Shaping a minibinder against a bacterial methyltransferase

Our target is a class I SAM-dependent methyltransferase from Verrucomicrobiae, and the sequence we have may be just one domain of it. The site is a stretch of beta sheet with neighboring helices and loops, where nonpolar and charged side chains lie close together.

Here is the target: MLKNKVFICDTYHHFELPKNALASLSKALRADGEIILVDFKREEGASSDWIMNHVRAGESVFCREIESAGFEKTASYDILKDNYMVRFRKK

And here is the starting design, a strand-rich minibinder of 76 residues: EEIPITDRDWILRIREDDNGRPVVEFENPDGKELLRVTLPPNGEPPSVTVYDPDVEVITLKDKEGRPQYVILIDTN

Predicted starting complex, target first:
Amino acid sequence: MLKNKVFICDTYHHFELPKNALASLSKALRADGEIILVDFKREEGASSDWIMNHVRAGESVFCREIESAGFEKTASYDILKDNYMVRFRKK
Amino acid sequence: EEIPITDRDWILRIREDDNGRPVVEFENPDGKELLRVTLPPNGEPPSVTVYDPDVEVITLKDKEGRPQYVILIDTN
Repeated sequence: MLKNKVFICDTYHHFELPKNALASLSKALRADGEIILVDFKREEGASSDWIMNHVRAGESVFCREIESAGFEKTASYDILKDNYMVRFRKK
Repeated sequence: EEIPITDRDWILRIREDDNGRPVVEFENPDGKELLRVTLPPNGEPPSVTVYDPDVEVITLKDKEGRPQYVILIDTN
């Protein structure tokens, strides 16, 4: 049964093969499907050593990966202290 | 403190638990809570609670064997 939302929360930075994961998620989503990504803000000089050593990339890199997989960003929210939240729809 | 993000087919609320950890709650338009995710700040796995059978959680393991979650929702 197809779904219309995927909520990926503090998990995306663990994806070693994000293109493969995003392709599988796209198949699980209806044509009006959306991804909601929540992950750690990552800024050199500002983020903790743990984040800099364990989180693969920041928001802009992950957003480009998701957009390259056939999604488009529809909204961005800066409402969490240590995380960002970005919404995508399936193209 | 609650910060609702509303769309016509869902509501997402952000608040803090008693320990100051962010909690993200996903609701359908009728206000029925579908799931709750607590976001620890330091790489601890998120805590996921599912309240509705229309939510599917795919559990993955990272290199250290810790659970990671991808959450699939049908809001219709």

Every structure and binding change we discuss is a model's prediction, not an experimental observation. At each step, a script makes substitutions in the best design so far, which we call the reference.

We begin with Val24Tyr, Leu39Asn, Ile73Gln and Thr75Ser, which together are inferior by the score. In the binder's third strand, Tyr24 reaches beyond target Phe7 to Cys9, Val38, Leu80 and Met85. Asn39 trades contact with Cys9 for a hydrogen bond to Asp10, Gln73 keeps its backbone pairing, and Ser75 shifts its hydrogen bonding from Asn4 to the Leu2 backbone. We cannot single out a cause, and the starting design remains the reference.

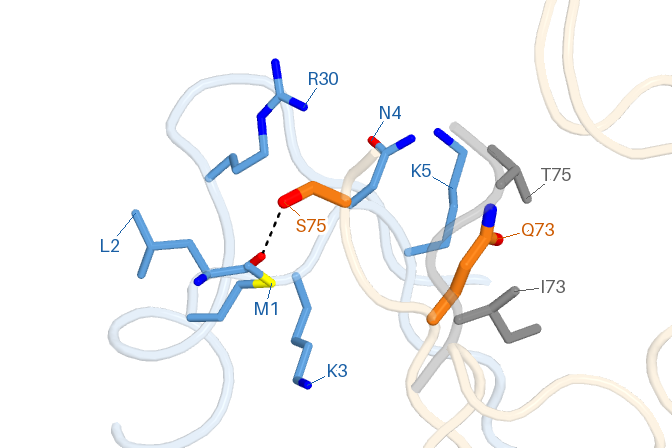
Thr75Ser and Ile73Gln near target Leu2, Asn4, Lys5 and Arg30, with the old binder laid onto the new pose, old side chains gray, new ones orange and target residues blue. Only one of the repeated predictions is pictured each time, with dashes for its possible hydrogen bonds; only those that persist from model to model count as bonds in the text.

Now take Val24Phe alone, a predicted gain. Where valine meets only target Phe7, the ring also reaches Val38 and Leu80. The likely benefit is fuller coverage of a nonpolar patch, which shields it from water. This becomes the reference.

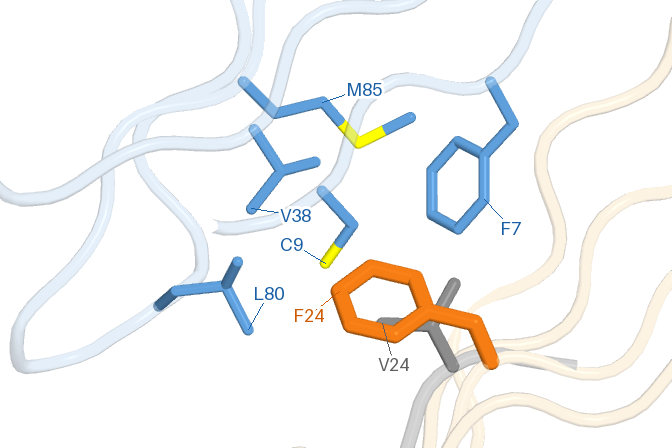
Val24Phe with target Phe7, Cys9, Val38, Leu80 and Met85.

Asn42Pro, in a binder loop, is predicted to be tolerated. Asparagine only grazes target Trp50, while proline rests against both Trp50 and Phe40. Proline often sits well on aromatic rings, but here it brings no clear advantage, so we keep asparagine.

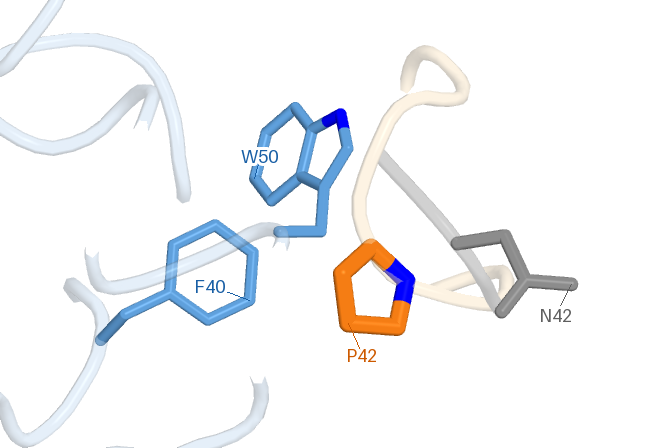
Asn42Pro beside target Phe40 and Trp50.

Next come Ile3His and Asp7Glu in the binder's first strand, and the pair is computed to be favorable. Histidine touches target Ile79, as isoleucine does. The longer glutamate preserves the salt bridge to Arg87 while escaping aspartate's close approach to Glu34. Relief of that repulsion is a plausible explanation, though neither substitution is tested alone. Both join the reference.

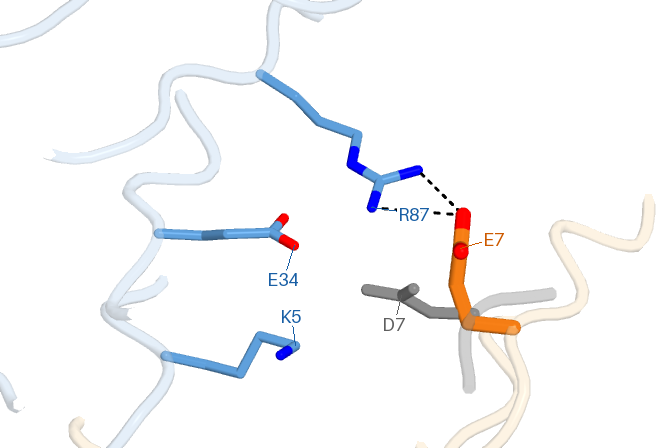
Asp7Glu among target Lys5, Glu34 and Arg87.

With Gln68Tyr, in the binder's seventh strand, we expect a stronger binder. Glutamine lies against target Thr11 and His14 and hydrogen bonds to the histidine. Tyrosine touches both and extends to Phe15, although binder Leu60 loses touch with that residue. A broad ring probably suits this partly aromatic surface, and we carry it forward.

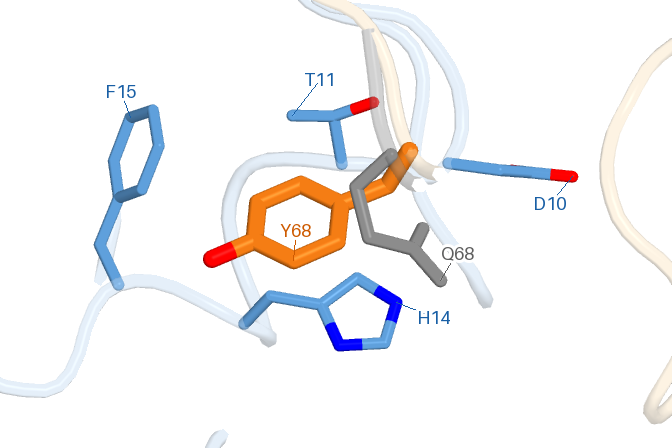
Gln68Tyr with target Asp10, Thr11, His14 and Phe15.

Further along that strand, Ile73Val gives a predicted loss. Both residues make backbone hydrogen bonds with target Asn4 and Lys5, part of the pairing that joins the two proteins' sheets. Nearby, binder Thr75 loses contact with Lys5. The smaller side chain may subtly alter the local fit, but the contacts tell us little more. Isoleucine stays.

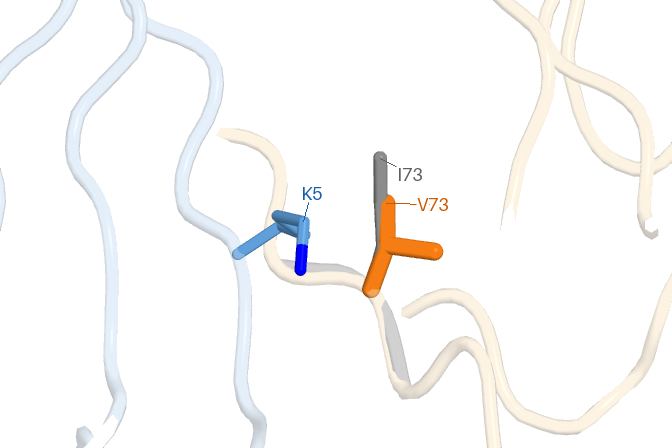
Ile73Val next to target Lys5.

Leu35Phe, in the binder's fourth strand, comes out about level by the score. Leucine now only skims target Phe7, and phenylalanine makes fuller contact. A closer fit evidently need not improve the prediction, and the reference is unchanged.

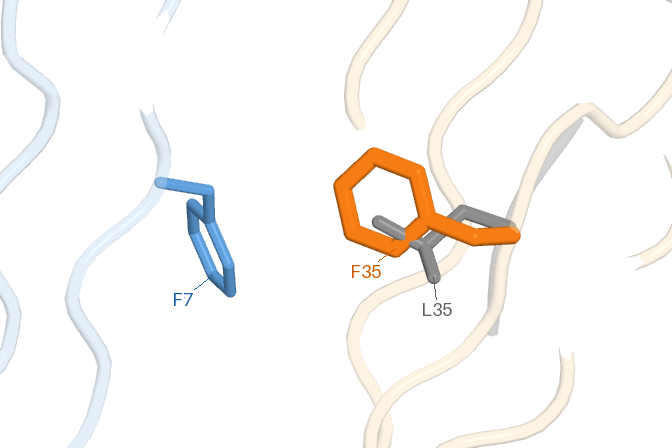
Leu35Phe facing target Phe7.

We then combine Asn42Trp, Glu56Tyr, Leu72Ile and Asn76Trp, and the result is predicted to be severely damaging. In the reference, Leu72 lies against target Lys3 and Val6, while the other positions merely brush Trp50, Lys3, Asn4 and Arg30. The model cannot place the variant reliably, so there are no new contacts to trust. The added aromatic bulk may be hard to accommodate, but that is conjecture. We discard the set.

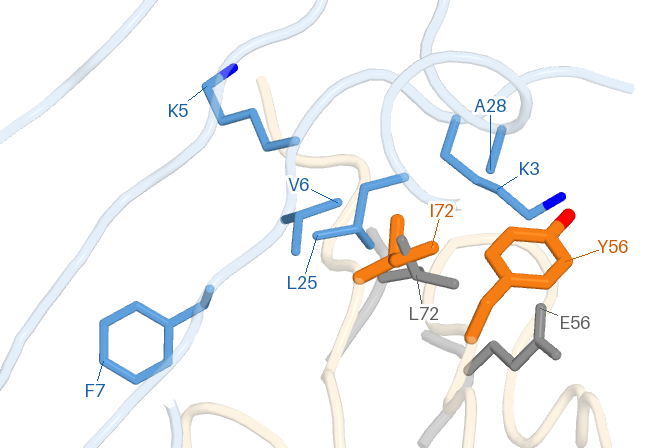
Leu72Ile and Glu56Tyr with target Lys3, Lys5, Val6, Phe7, Leu25 and Ala28.

Asp74Glu, in the binder's tail, is computed to be essentially neutral. Either acid forms a salt bridge with target Arg30, suggesting that this flexible partner accepts both lengths. We retain aspartate.

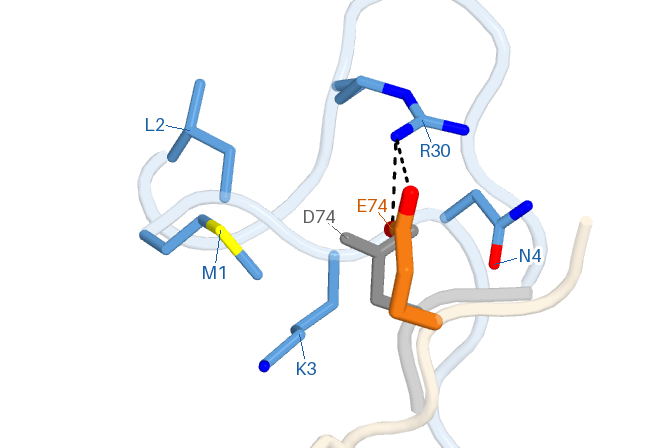
Asp74Glu near target Lys3, Asn4 and Arg30.

At the same position, Asp74Ile is computed to be unfavorable. Isoleucine touches target Met1 and Lys3, but gives up the Arg30 salt bridge. Taken with the glutamate result, this suggests that negative charge is what counts here. The acid remains.

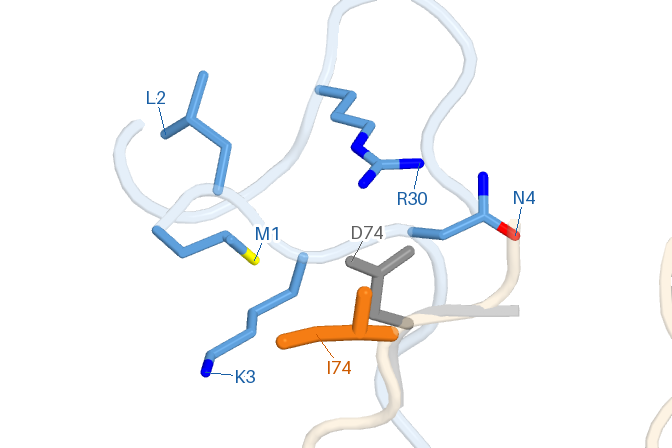
Asp74Ile near target Met1, Lys3 and Arg30.

Ile73Thr produces a large predicted loss. The backbone bonds to target Asn4 and Lys5 survive, while binder Thr75 loses contact with Lys5 and Leu39 with Asp10. Threonine is shaped like valine but carries a hydroxyl, so its greater cost may reflect polarity in a place that prefers hydrocarbon. The contacts alone do not explain so large a drop, and we reject it.

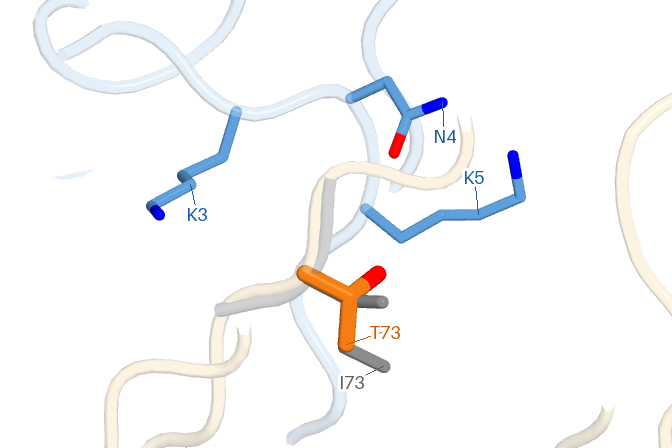
Ile73Thr alongside target Lys3, Asn4 and Lys5.

Glu56Gln, in the binder's sixth strand, leaves predicted binding about where it is. Both side chains only graze target Lys3, so the charge probably contributes little. We leave glutamate in place.

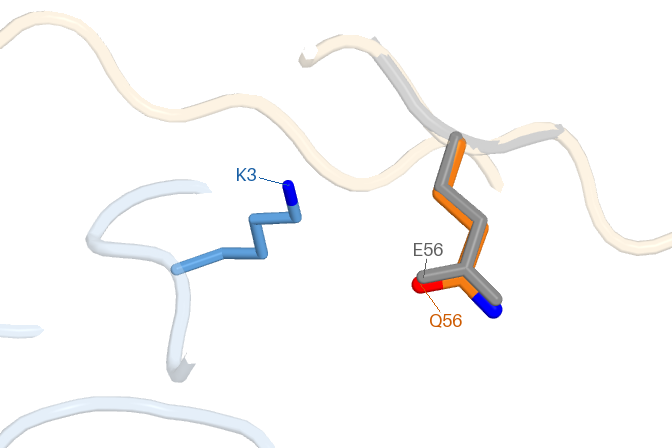
Glu56Gln near target Lys3.

Pairing Trp10Met with Ile73Ala yields a design expected to be a weaker binder. In the binder's second strand, tryptophan spans target Lys5, Ile36 and Arg87, and methionine lets go of Arg87. Alanine retains the backbone pairing but removes most of the side chain. Either could contribute to the loss, and neither is kept.

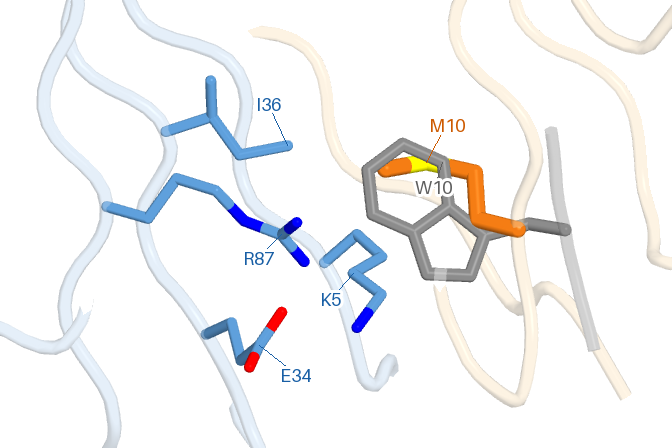
Trp10Met with target Lys5, Glu34, Ile36 and Arg87.

Leu39Glu, in the binder's fourth strand, is inferior by the score. Leucine lies against target Cys9 and Asp10. Glutamate gains a hydrogen bond to Asn83, but leaves Cys9 and puts its negative charge beside Asp10. Repulsion and lost nonpolar contact probably outweigh the new bond, so the reference stands.

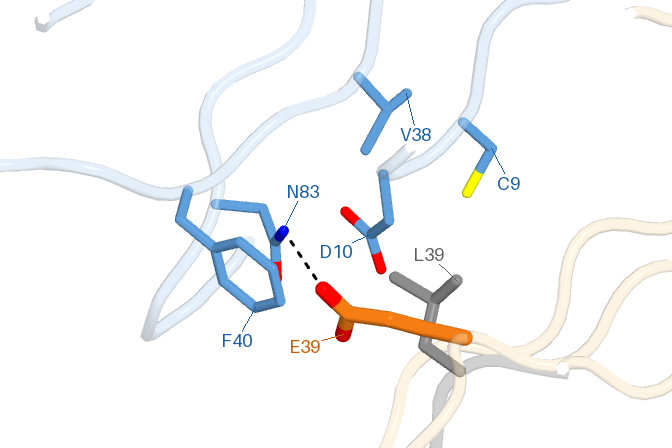
Leu39Glu among target Cys9, Asp10, Val38, Phe40 and Asn83.

Now consider Leu35Phe, Leu39Ile, Val70Ile and Ile73Val, a combination predicted to be advantageous. Phe35 closes onto target Phe7, Ile39 maintains contact with Cys9 and Asp10, and Ile70 stays against Phe15. Val73 keeps its backbone bonds and now leans on Lys5 too. Recall that, individually, Leu35Phe is neutral and Ile73Val unfavorable by the score. The gain may come from the isoleucines or from how these nonpolar residues fit together; we cannot tell which. The whole set enters the reference.

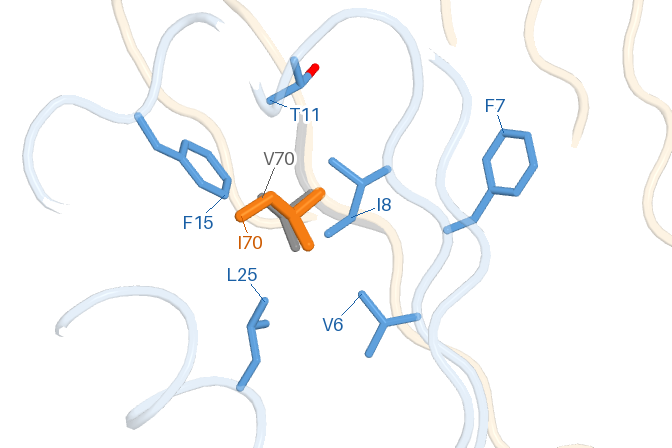
Val70Ile with target Val6, Phe7, Ile8, Thr11, Phe15 and Leu25.

Ile5Thr together with Tyr68Asn is far inferior by the score. Isoleucine, in the binder's first strand, rests on target Tyr77 and Met85, whereas threonine only brushes Tyr77 and Arg87. Asn68 still touches Thr11 and His14, but lacks the hydrogen bond that tyrosine makes to His14 in the current reference. Smaller, polar residues probably cover these separate patches poorly, though we cannot divide the cost between them. Both are dropped.

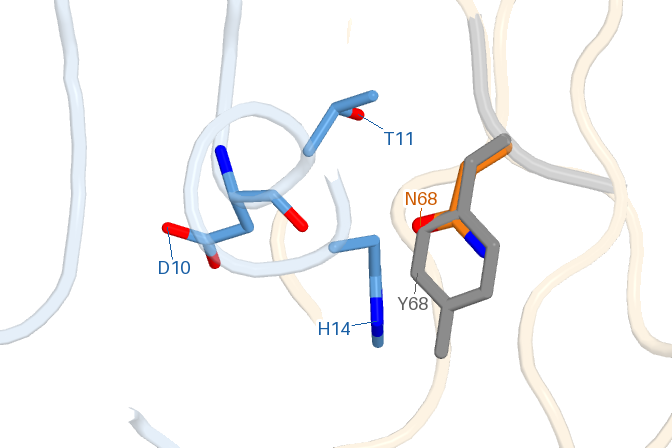
Tyr68Asn beside target Asp10, Thr11 and His14.

For Phe26Met, in the binder's third strand, the model predicts no appreciable change. By now the ring makes only glancing contact with target Lys5 and Ile36, and methionine just reaches Ile36. There seems to be little to lose here, and we keep phenylalanine.

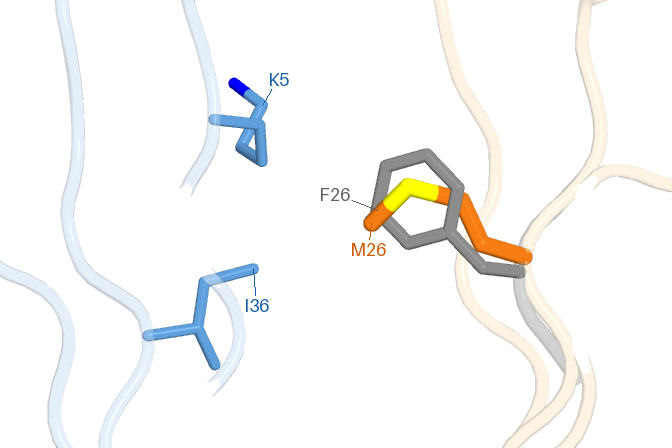
Phe26Met near target Lys5 and Ile36.

Glu7Trp is predicted to be damaging. The new ring lies against target Lys5, Ile36 and Arg87, the very residues that binder Trp10 now loses, and the glutamate's salt bridge to Arg87 disappears. In effect, one tryptophan seems to displace another at the price of a charge pair. A new salt bridge from binder Arg8 to target Asp32 does not make up for it, and glutamate stays.

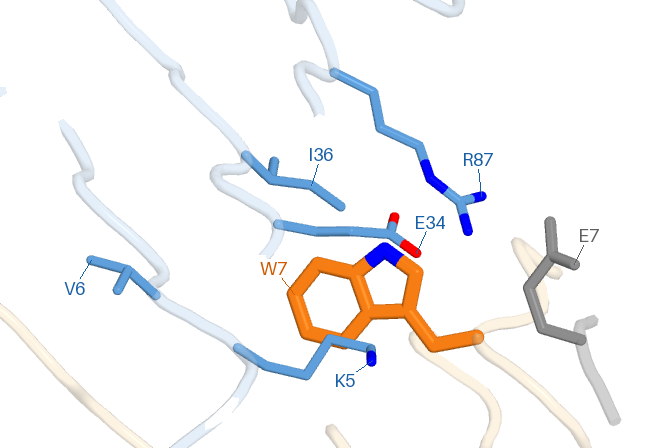
Glu7Trp with target Lys5, Glu34, Ile36 and Arg87.

Asp54Glu, Ile70Leu, Leu72His and Asn76Asp are, as a group, predicted to be tolerated. Glu54 preserves a backbone hydrogen bond to target Lys3, and His72 keeps leucine's contacts with Lys3 and Val6. Leu70 moves from Phe15 to Ile8 and Leu25. Asp76 exchanges a hydrogen bond to Asn4 for a salt bridge to Arg30, but also approaches the like charge of Asp32. These effects may be small or may cancel, and we adopt none of the substitutions.

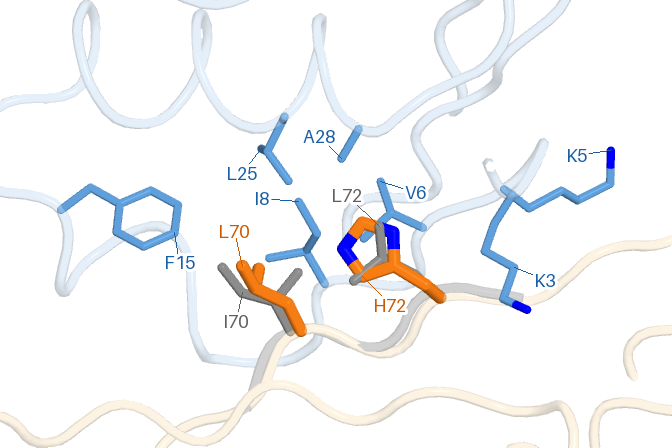
Ile70Leu and Leu72His with target Lys3, Val6, Ile8, Phe15 and Leu25.

Our best design therefore carries Ile3His, Asp7Glu, Val24Phe, Leu35Phe, Leu39Ile, Gln68Tyr, Val70Ile and Ile73Val. It is far superior to the starting design by the score, and the model is confident in its interface, although whether it really binds is unknown.

Here is its sequence: EEHPITERDWILRIREDDNGRPVFEFENPDGKELFRVTIPPNGEPPSVTVYDPDVEVITLKDKEGRPYYIILVDTN

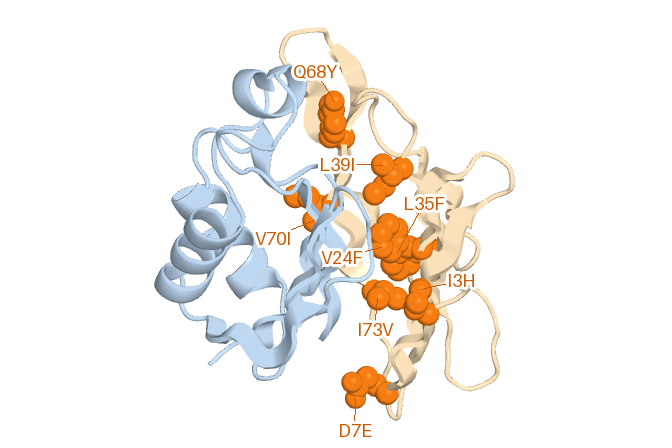
The whole final complex, with the target pale blue, the binder pale orange and side chains that differ from the start shown as orange spheres.

So what does this target want? The predictions favor a binder that pairs the backbone of its positions 71 and 73 with target Asn4, Lys5 and Phe7, then covers the neighboring surface with nonpolar side chains. Phenylalanine at binder position 24 and tyrosine at 68 have the clearest individual support, one over the patch around target Phe7, Val38 and Leu80, the other beside Thr11 and His14. The best design also keeps binder Ile5 against target Tyr77 and Met85, and Trp10 across Lys5, Ile36 and Arg87, though the evidence for these comes from combined changes. Binder positions 39 and 73 do best with branched hydrocarbon, and the choice between isoleucine and valine at 73 appears to depend on the other substitutions present.

For charge, the predictions favor an acid at binder position 7 that reaches target Arg87 while clearing Glu34, and another at 74 facing Arg30. They argue against replacing those acids with hydrophobic bulk, placing an acid at 39 beside target Asp10, or putting threonine at 73. Loading the edges with several large aromatics also looks risky, while modest changes at binder positions 26, 42 and 56 offer little predicted return.